# Recognition of a cytochrome c oxidase assembly factor by a minibinder

The target was the cytochrome c oxidase assembly factor 6 homolog from Bdelloidea.

Target sequence: MSVIDKNYREKCWLARDDYWKCLDMNKEEKEQCLKFRQLFESSCPATWVTHFDQKREYDIFKRQLALGQVETDKLKSIKQQPTP

Starting minibinder: SEELEERIAKEIIFQKLLAIAFRLLRKLYNIAVKSDDKEEIEEIMAVMSKSYPKIDKILSNEYVDDEDLEEMYDIISELKSMLKKAAYEELLNQ

Modelled complex:
Amino acid sequence: MSVIDKNYREKCWLARDDYWKCLDMNKEEKEQCLKFRQLFESSCPATWVTHFDQKREYDIFKRQLALGQVETDKLKSIKQQPTP
Amino acid sequence: SEELEERIAKEIIFQKLLAIAFRLLRKLYNIAVKSDDKEEIEEIMAVMSKSYPKIDKILSNEYVDDEDLEEMYDIISELKSMLKKAAYEELLNQ
Repeated sequence: MSVIDKNYREKCWLARDDYWKCLDMNKEEKEQCLKFRQLFESSCPATWVTHFDQKREYDIFKRQLALGQVETDKLKSIKQQPTP
Repeated sequence: SEELEERIAKEIIFQKLLAIAFRLLRKLYNIAVKSDDKEEIEEIMAVMSKSYPKIDKILSNEYVDDEDLEEMYDIISELKSMLKKAAYEELLNQ
């Protein structure tokens, strides 16, 4: 099916939105959203799936910055206990 | 038909431009999440925040036309400019 078809693009972004809603409801736990992920991947071209995954990461980061919940690089490592 | 062939060609070009655009967006995102420079983060986020809605609008169109392709080129140019600035600043911090 051609990407130039409006119905195809709408099917793709609706599947994306359903998957994103599932992630919102399940605190980003992907294991709870596997059915939605599979539909999203099968409804969209692979490059669009990659793009929308990146857009999701960006939107989360943007929201966390607005809420003051992101410290730069160190936030990613804080959940692991610091060693020595 | 010639009209259909032309629309397919524009879609092929659009897919290539989209791949380029979101490779650049990914690189910018990676810089922003690792940065401890608030001004750098804000500059990168402003460019990305402007780019994503424009891409979404093009994706919502029934067909990709010449105006859409021109906008994609403009988006890519702006993303490349921001990445160039961010890469230069990274070199200065070595």

All structures of the complex and all effects on binding described here were computed, not measured.

## Step 1: L59->I

The replacement L59->I, in the binder's second helix, increased predicted affinity. Leucine had rested against target W48 and formed a backbone hydrogen bond with target R9. Isoleucine kept both interactions and also lay against target R9 and W13, suggesting that branching nearer the backbone suited this partly aromatic surface. The variant became the reference, the design against which further replacements were judged.

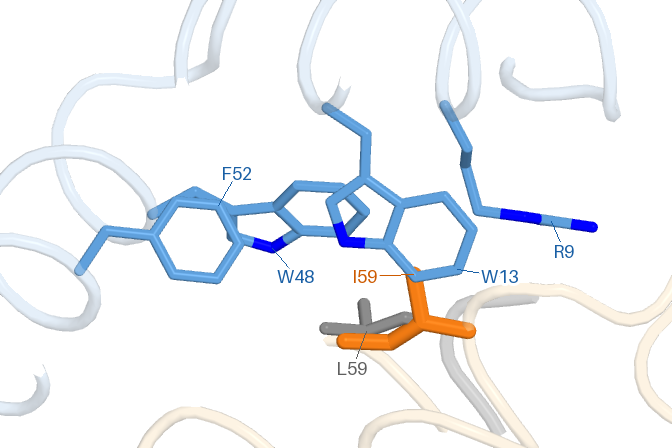
L59->I with target R9, W13, W48 and F52, showing the old side chain in gray, the new in orange and target residues in blue. These views use one predicted model apiece and draw its polar contacts as dashes; the text goes by what most predictions agree on, which may be fewer bonds.

## Step 2: Y29->K + M45->Y

The pair Y29->K + M45->Y was strongly disfavored by the calculation and was discarded. In the reference, Y29 of the first helix met target E57, Y58 and F61, while M45 of the second met target Y58, F61, K62 and L65. The variant could not be placed reliably on the target. Either a charge or a rigid ring might have disrupted this shared hydrophobic patch, but their effects could not be separated.

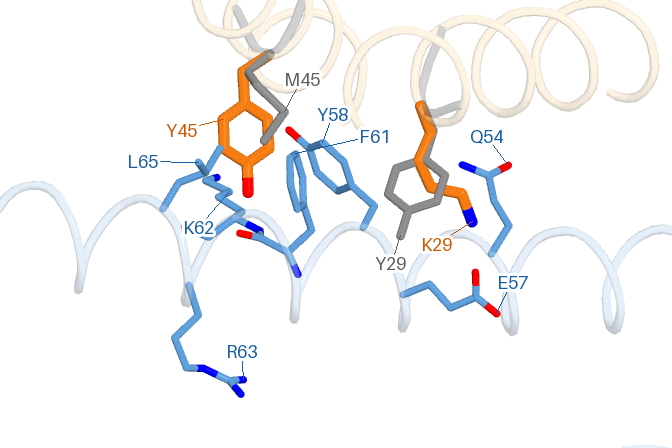
Y29->K + M45->Y superimposed on the reference pose, with target Q54, E57, Y58, F61, K62, R63 and L65.

## Step 3: V33->T

V33->T gave a poorer predicted binder, so valine was retained. Both side chains touched target F61 from the first helix, but threonine substitutes a hydroxyl for a methyl, probably a less suitable partner for a phenyl ring. Elsewhere, binder M45 gained a backbone hydrogen bond with target Y58, while binder Y52 lost a hydrogen bond to target Q54 and binder I59 no longer lay against target R9.

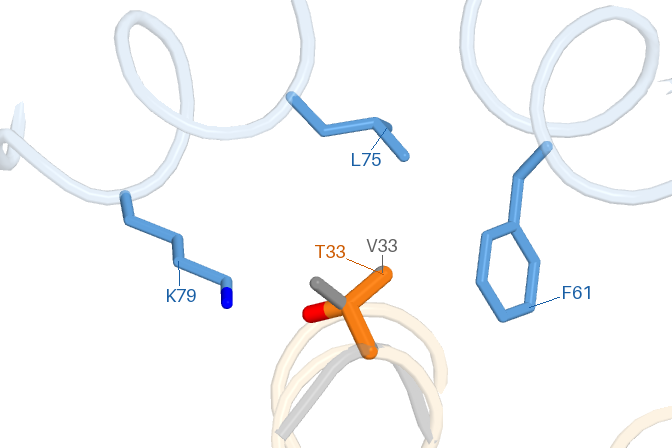
V33->T with target F61, L75 and K79, the earlier binder superimposed on the new pose.

## Step 4: Y29->L

Predicted affinity was essentially unchanged by Y29->L, and the reference stood. Leucine covered the same target residues as tyrosine, E57, Y58 and F61, so neither the ring nor its hydroxyl appeared necessary. New contacts from binder F22 to target T47 and binder A32 to target F61 came with lost hydrogen bonds to target Q54 and R9.

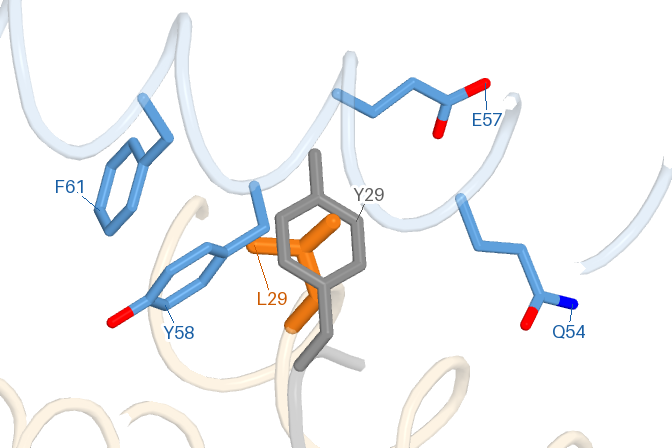
Y29->L beside target Q54, E57, Y58 and F61.

## Step 5: N61->K

The calculation was indifferent to N61->K, which was not adopted. This binder loop residue formed a backbone hydrogen bond with target R9 as either asparagine or lysine, consistent with a minor role for its side chain. Binder I59 again lost its packing against target R9.

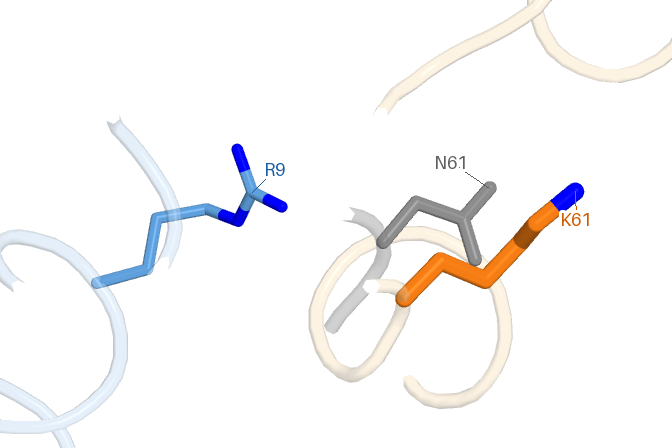
N61->K beside target R9.

## Step 6: F22->T + Y29->L

With F22->T + Y29->L, predicted affinity increased sharply. In the first helix, F22 had leaned on target H51. The smaller threonine fitted among target T50, H51 and Q54 and formed a hydrogen bond with the histidine, while L29 preserved the contacts of Y29.

The binder also shifted. Its Q15 formed a hydrogen bond with target T47, and its L18 reached target T47 and H51, although hydrogen bonds to target Y58 and Q54 were lost. Since Y29->L alone had been neutral, the gain pointed to T22, which probably let the helix settle against this polar stretch. Both replacements entered the reference.

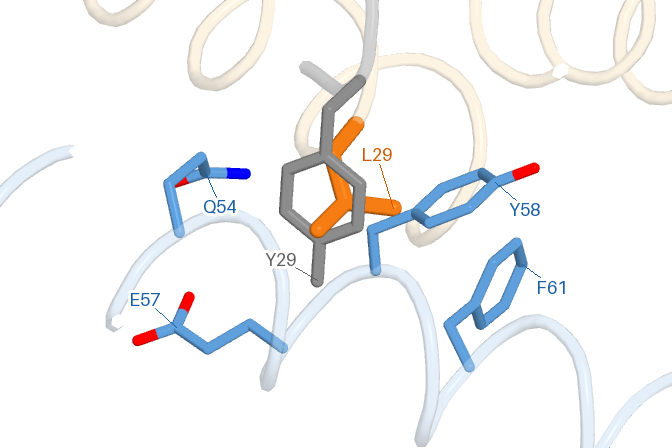
Y29->L, one replacement of the pair, with target Q54, E57, Y58 and F61.

## Step 7: M48->I

M48->I was expected to reduce affinity severely and was not kept. Methionine had extended from the second helix to target Y58, whereas isoleucine met target L65 in a different binding arrangement. Both are hydrophobic, so shape was the likelier cause: a short, branched side chain may not reproduce the reach of a flexible one.

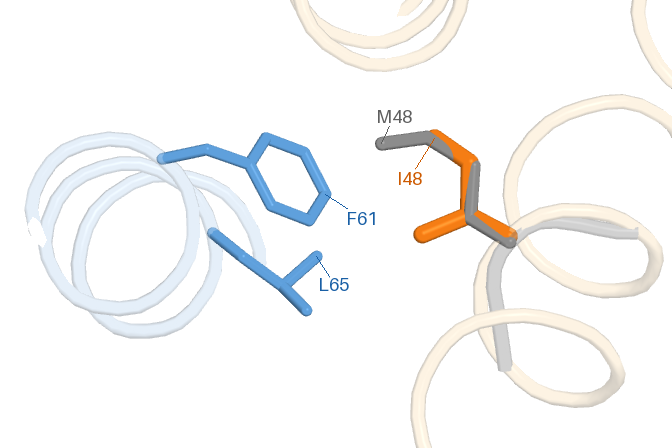
M48->I with target F61 and L65, the earlier binder superimposed on the new pose.

## Step 8: K38->E

The charge reversal K38->E, in the second helix, produced a much poorer predicted binder. Lysine had no consistent target partner, and glutamate only grazed target K76. Nevertheless, the binder moved: its T22 lost the hydrogen bond to target H51 and the contact with target Q54, and its I59 left target W13. The local contacts did not explain this movement. Lysine was retained.

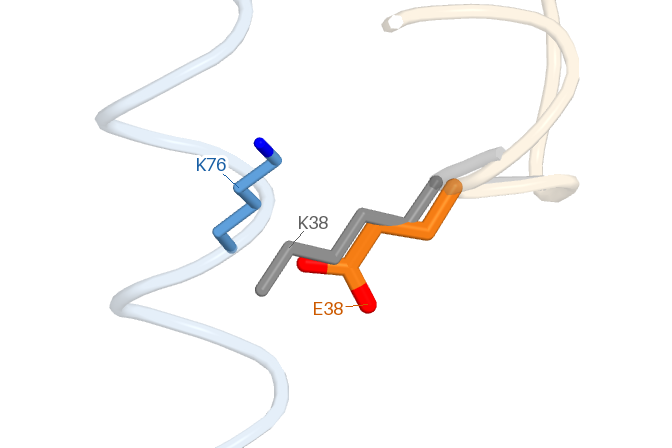
K38->E near target K76, the earlier binder superimposed on the new pose.

## Step 9: D56->W

The calculation favored D56->W, which joined the reference. Aspartate had lain against target K55 from the second helix. Tryptophan instead reached target W13, R16 and F52, while binder I59 gave up its contact with W13. A broad indole ring can pack with both aromatic rings and an arginine side chain, and the added coverage plausibly outweighed any attraction between aspartate and lysine.

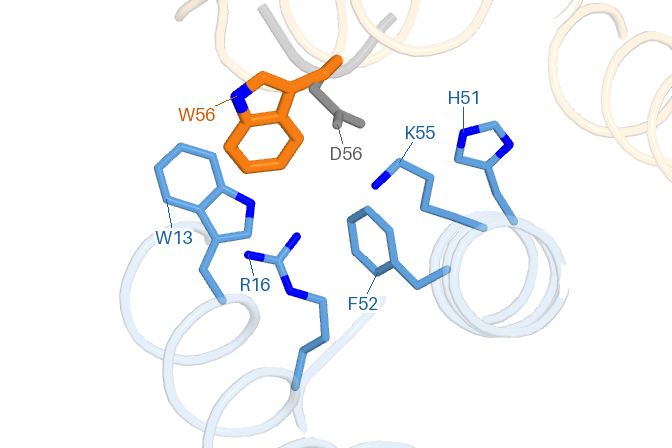
D56->W among target W13, R16, H51, F52 and K55.

## Step 10: Y52->K + I59->V

Predicted affinity fell steeply with Y52->K + I59->V, and no dependable complex emerged. In the reference, binder Y52 had spanned target H51, K55 and Y58, and binder I59 had rested on target W48 and F52. Lysine could have been repelled by target K55, and valine offered less hydrophobic surface, but neither could be blamed individually. The pair was dropped.

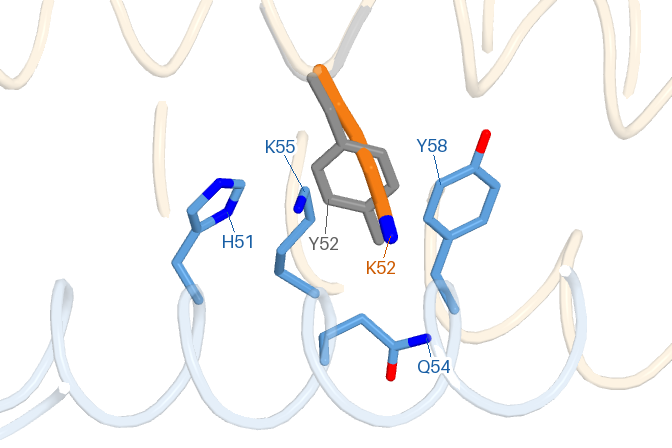
Y52->K, with the variant superimposed on the reference pose, beside target H51, Q54, K55 and Y58.

## Step 11: S49->A

S49->A left predicted affinity about the same and was not carried forward. Serine and alanine each only brushed target Y58 from the second helix. The serine's original hydrogen bond to that tyrosine had disappeared in step 6, so removing its hydroxyl presumably cost little.

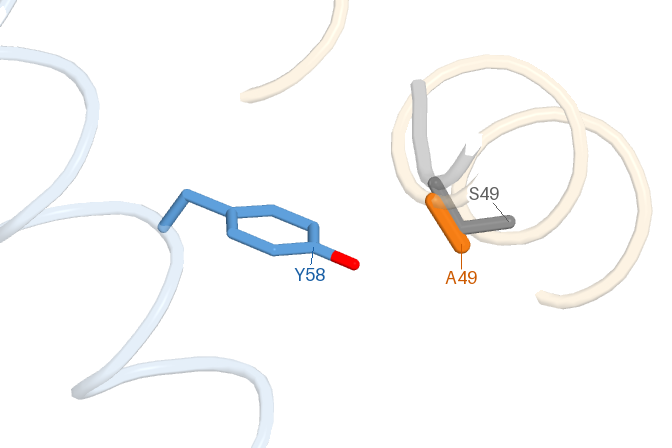
S49->A beside target Y58.

## Step 12: T22->F

The reversion T22->F was strongly disfavored by the calculation, and threonine stayed. Phenylalanine contacted target W48 and H51 and made a backbone hydrogen bond with target Q54, but lacked threonine's hydrogen bond to H51 and contact with T50. As the binder shifted, its L18 lost target T47 and H51, and its A32 lost target F61. Renewed hydrogen bonding between binder S49 and target Y58 evidently did not compensate. This single replacement supported T22 as the source of the gain in step 6.

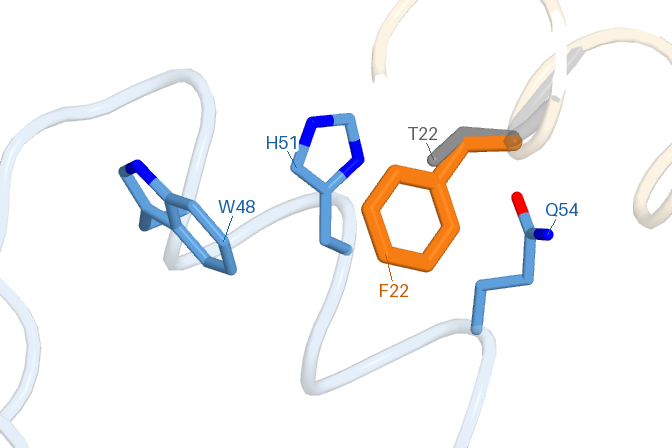
T22->F with target W48, H51 and Q54, the earlier binder superimposed on the new pose.

## Step 13: L29->Y

Restoring tyrosine by L29->Y had no appreciable effect on predicted affinity, so leucine remained. The ring kept the contacts with target E57, Y58 and F61 and added Q54, which binder T22 ceased to touch. Hydrogen bonds to target Y58 appeared, while binder I41 left target L65. The site seemed to accommodate either side chain through small adjustments.

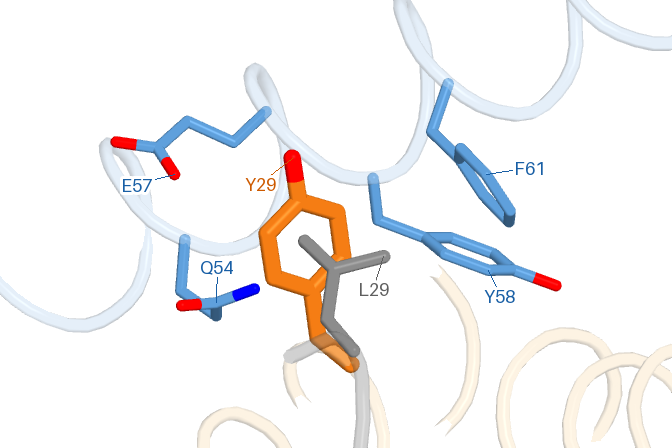
L29->Y beside target Q54, E57, Y58 and F61.

## Step 14: S49->A + I59->L

The combination S49->A + I59->L was neither favored nor disfavored by the calculation, leaving the reference unchanged. Binder A49 still only skimmed target Y58. Like isoleucine, binder L59 met target W48 and F52, and it added a backbone hydrogen bond with target R9. Binder W56 exchanged target W13 for W20 and K55 and formed a hydrogen bond with H51. Isoleucine's earlier advantage thus appeared to depend on context, perhaps fading once W56 occupied the neighboring surface.

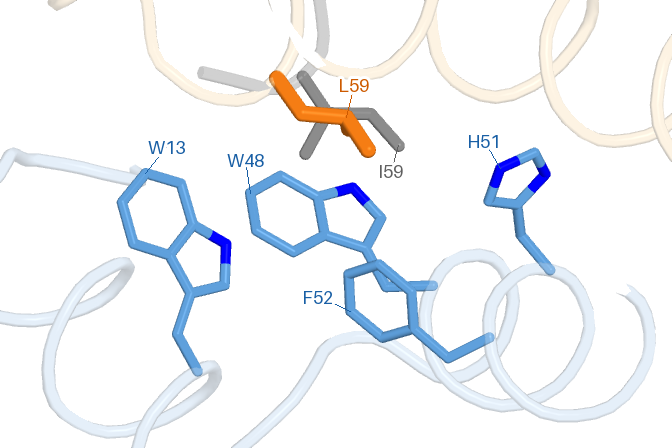
I59->L with target W13, W48, H51 and F52.

## Step 15: F14->A + L29->F

F14->A + L29->F yielded a comparable predicted binder and was not adopted. In the first helix, F14 had made only a marginal contact with target W48, and alanine made no stable one. Binder F29 covered target Q54, E57, Y58 and F61, much as tyrosine had. Unless opposing effects cancelled, the ring at binder position 14 contributed little.

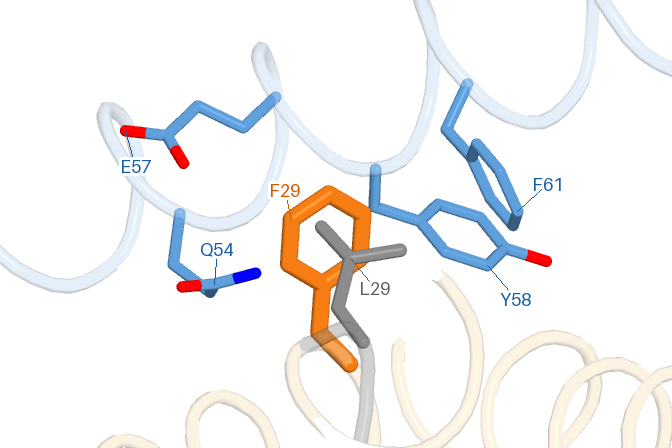
L29->F beside target Q54, E57, Y58 and F61.

## Step 16: L25->R + I55->N

A large decrease in predicted affinity followed L25->R + I55->N, and the pair was rejected. From opposite helices, binder L25 had lightly touched target H51 and Q54, and binder I55 had rested against H51. The variant found no well-defined position on the target. Polar side chains may have disturbed the histidine's surroundings or the packing between the binder's helices, though the responsible replacement was not identified.

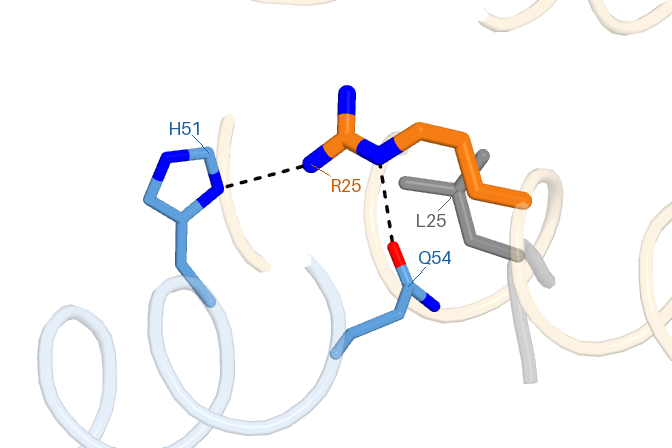
L25->R beside target H51 and Q54.

## Step 17: M45->A

Predicted affinity held steady with M45->A, and the reference kept methionine. Alanine gave up the packing against target Y58, F61, K62 and L65, making only a backbone hydrogen bond with Y58. Meanwhile, binder S49 formed a hydrogen bond with target Y58, and binder Y52 formed one with the backbone of target Q54. These may have offset the loss; an extensively engaged side chain was not necessarily an essential one.

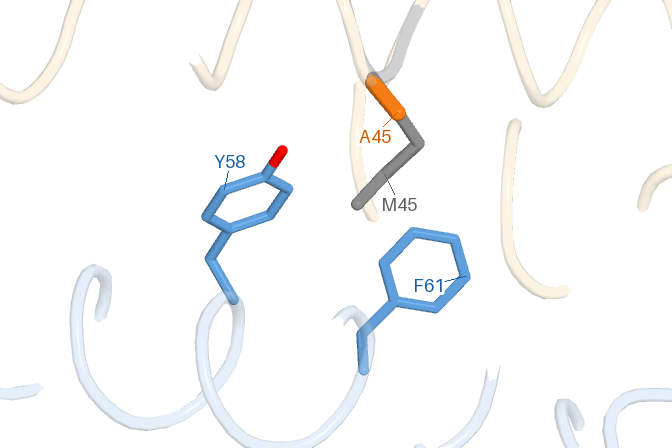
M45->A with target Y58 and F61, the earlier binder superimposed on the new pose.

## Step 18: Y52->E

Y52->E was expected to reduce affinity and was not retained. Glutamate formed a hydrogen bond with target H51 and still touched target Y58, but lost tyrosine's packing against H51 and K55. Despite new contacts from binder L25 to target Q54 and binder I41 to target F61, the broad ring apparently served better than a charged group, as the lysine variant of step 10 had also hinted.

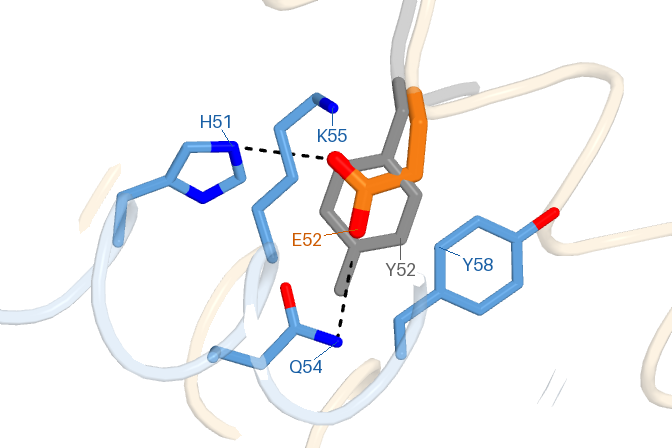
Y52->E among target H51, Q54, K55 and Y58.

## The resulting design

The best design was the reference established in step 9, carrying F22->T + Y29->L + D56->W + I59 in place of L59. It was a far better predicted binder than the starting sequence, with a confidently modelled interface.

Final sequence: SEELEERIAKEIIFQKLLAIATRLLRKLLNIAVKSDDKEEIEEIMAVMSKSYPKIWKIISNEYVDDEDLEEMYDIISELKSMLKKAAYEELLNQ

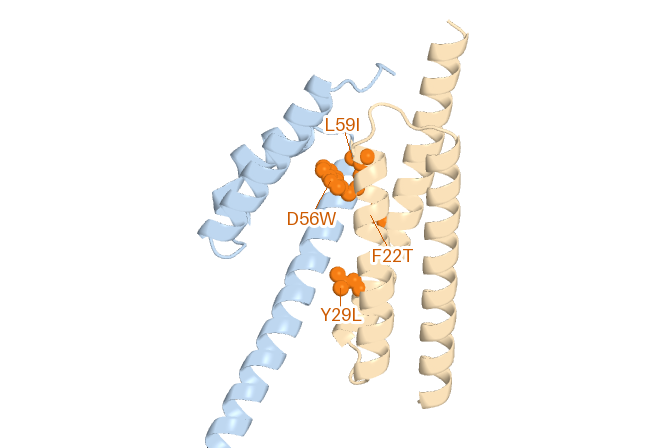
The final complex, with the target in pale blue, the binder in pale orange and side chains differing from the start as orange spheres.

## What the predictions favored

Near target T50, H51 and Q54, the predictions strongly favored small, hydrogen-bonding threonine over phenylalanine at binder position 22, with binder L18 packed alongside. Target W13, R16 and F52 were best served by a large aromatic, W56, and target W48 by isoleucine or leucine at binder position 59.

Around target Y58 and F61, the preference was for uncharged, largely hydrophobic surface: flexible methionine at binder position 48, tyrosine at 52, valine at 33, and leucine, tyrosine or phenylalanine at 29. Binder positions 45 and 49 tolerated alanine, and position 61 tolerated lysine.

The calculations argued against threonine at binder position 33, isoleucine at 48, and glutamate at 52 or, for unclear reasons, 38. The paired replacements that introduced a positive charge at binder position 25, 29 or 52 were also strongly disfavored, and although the charge was never tested alone, those combinations were ones to avoid.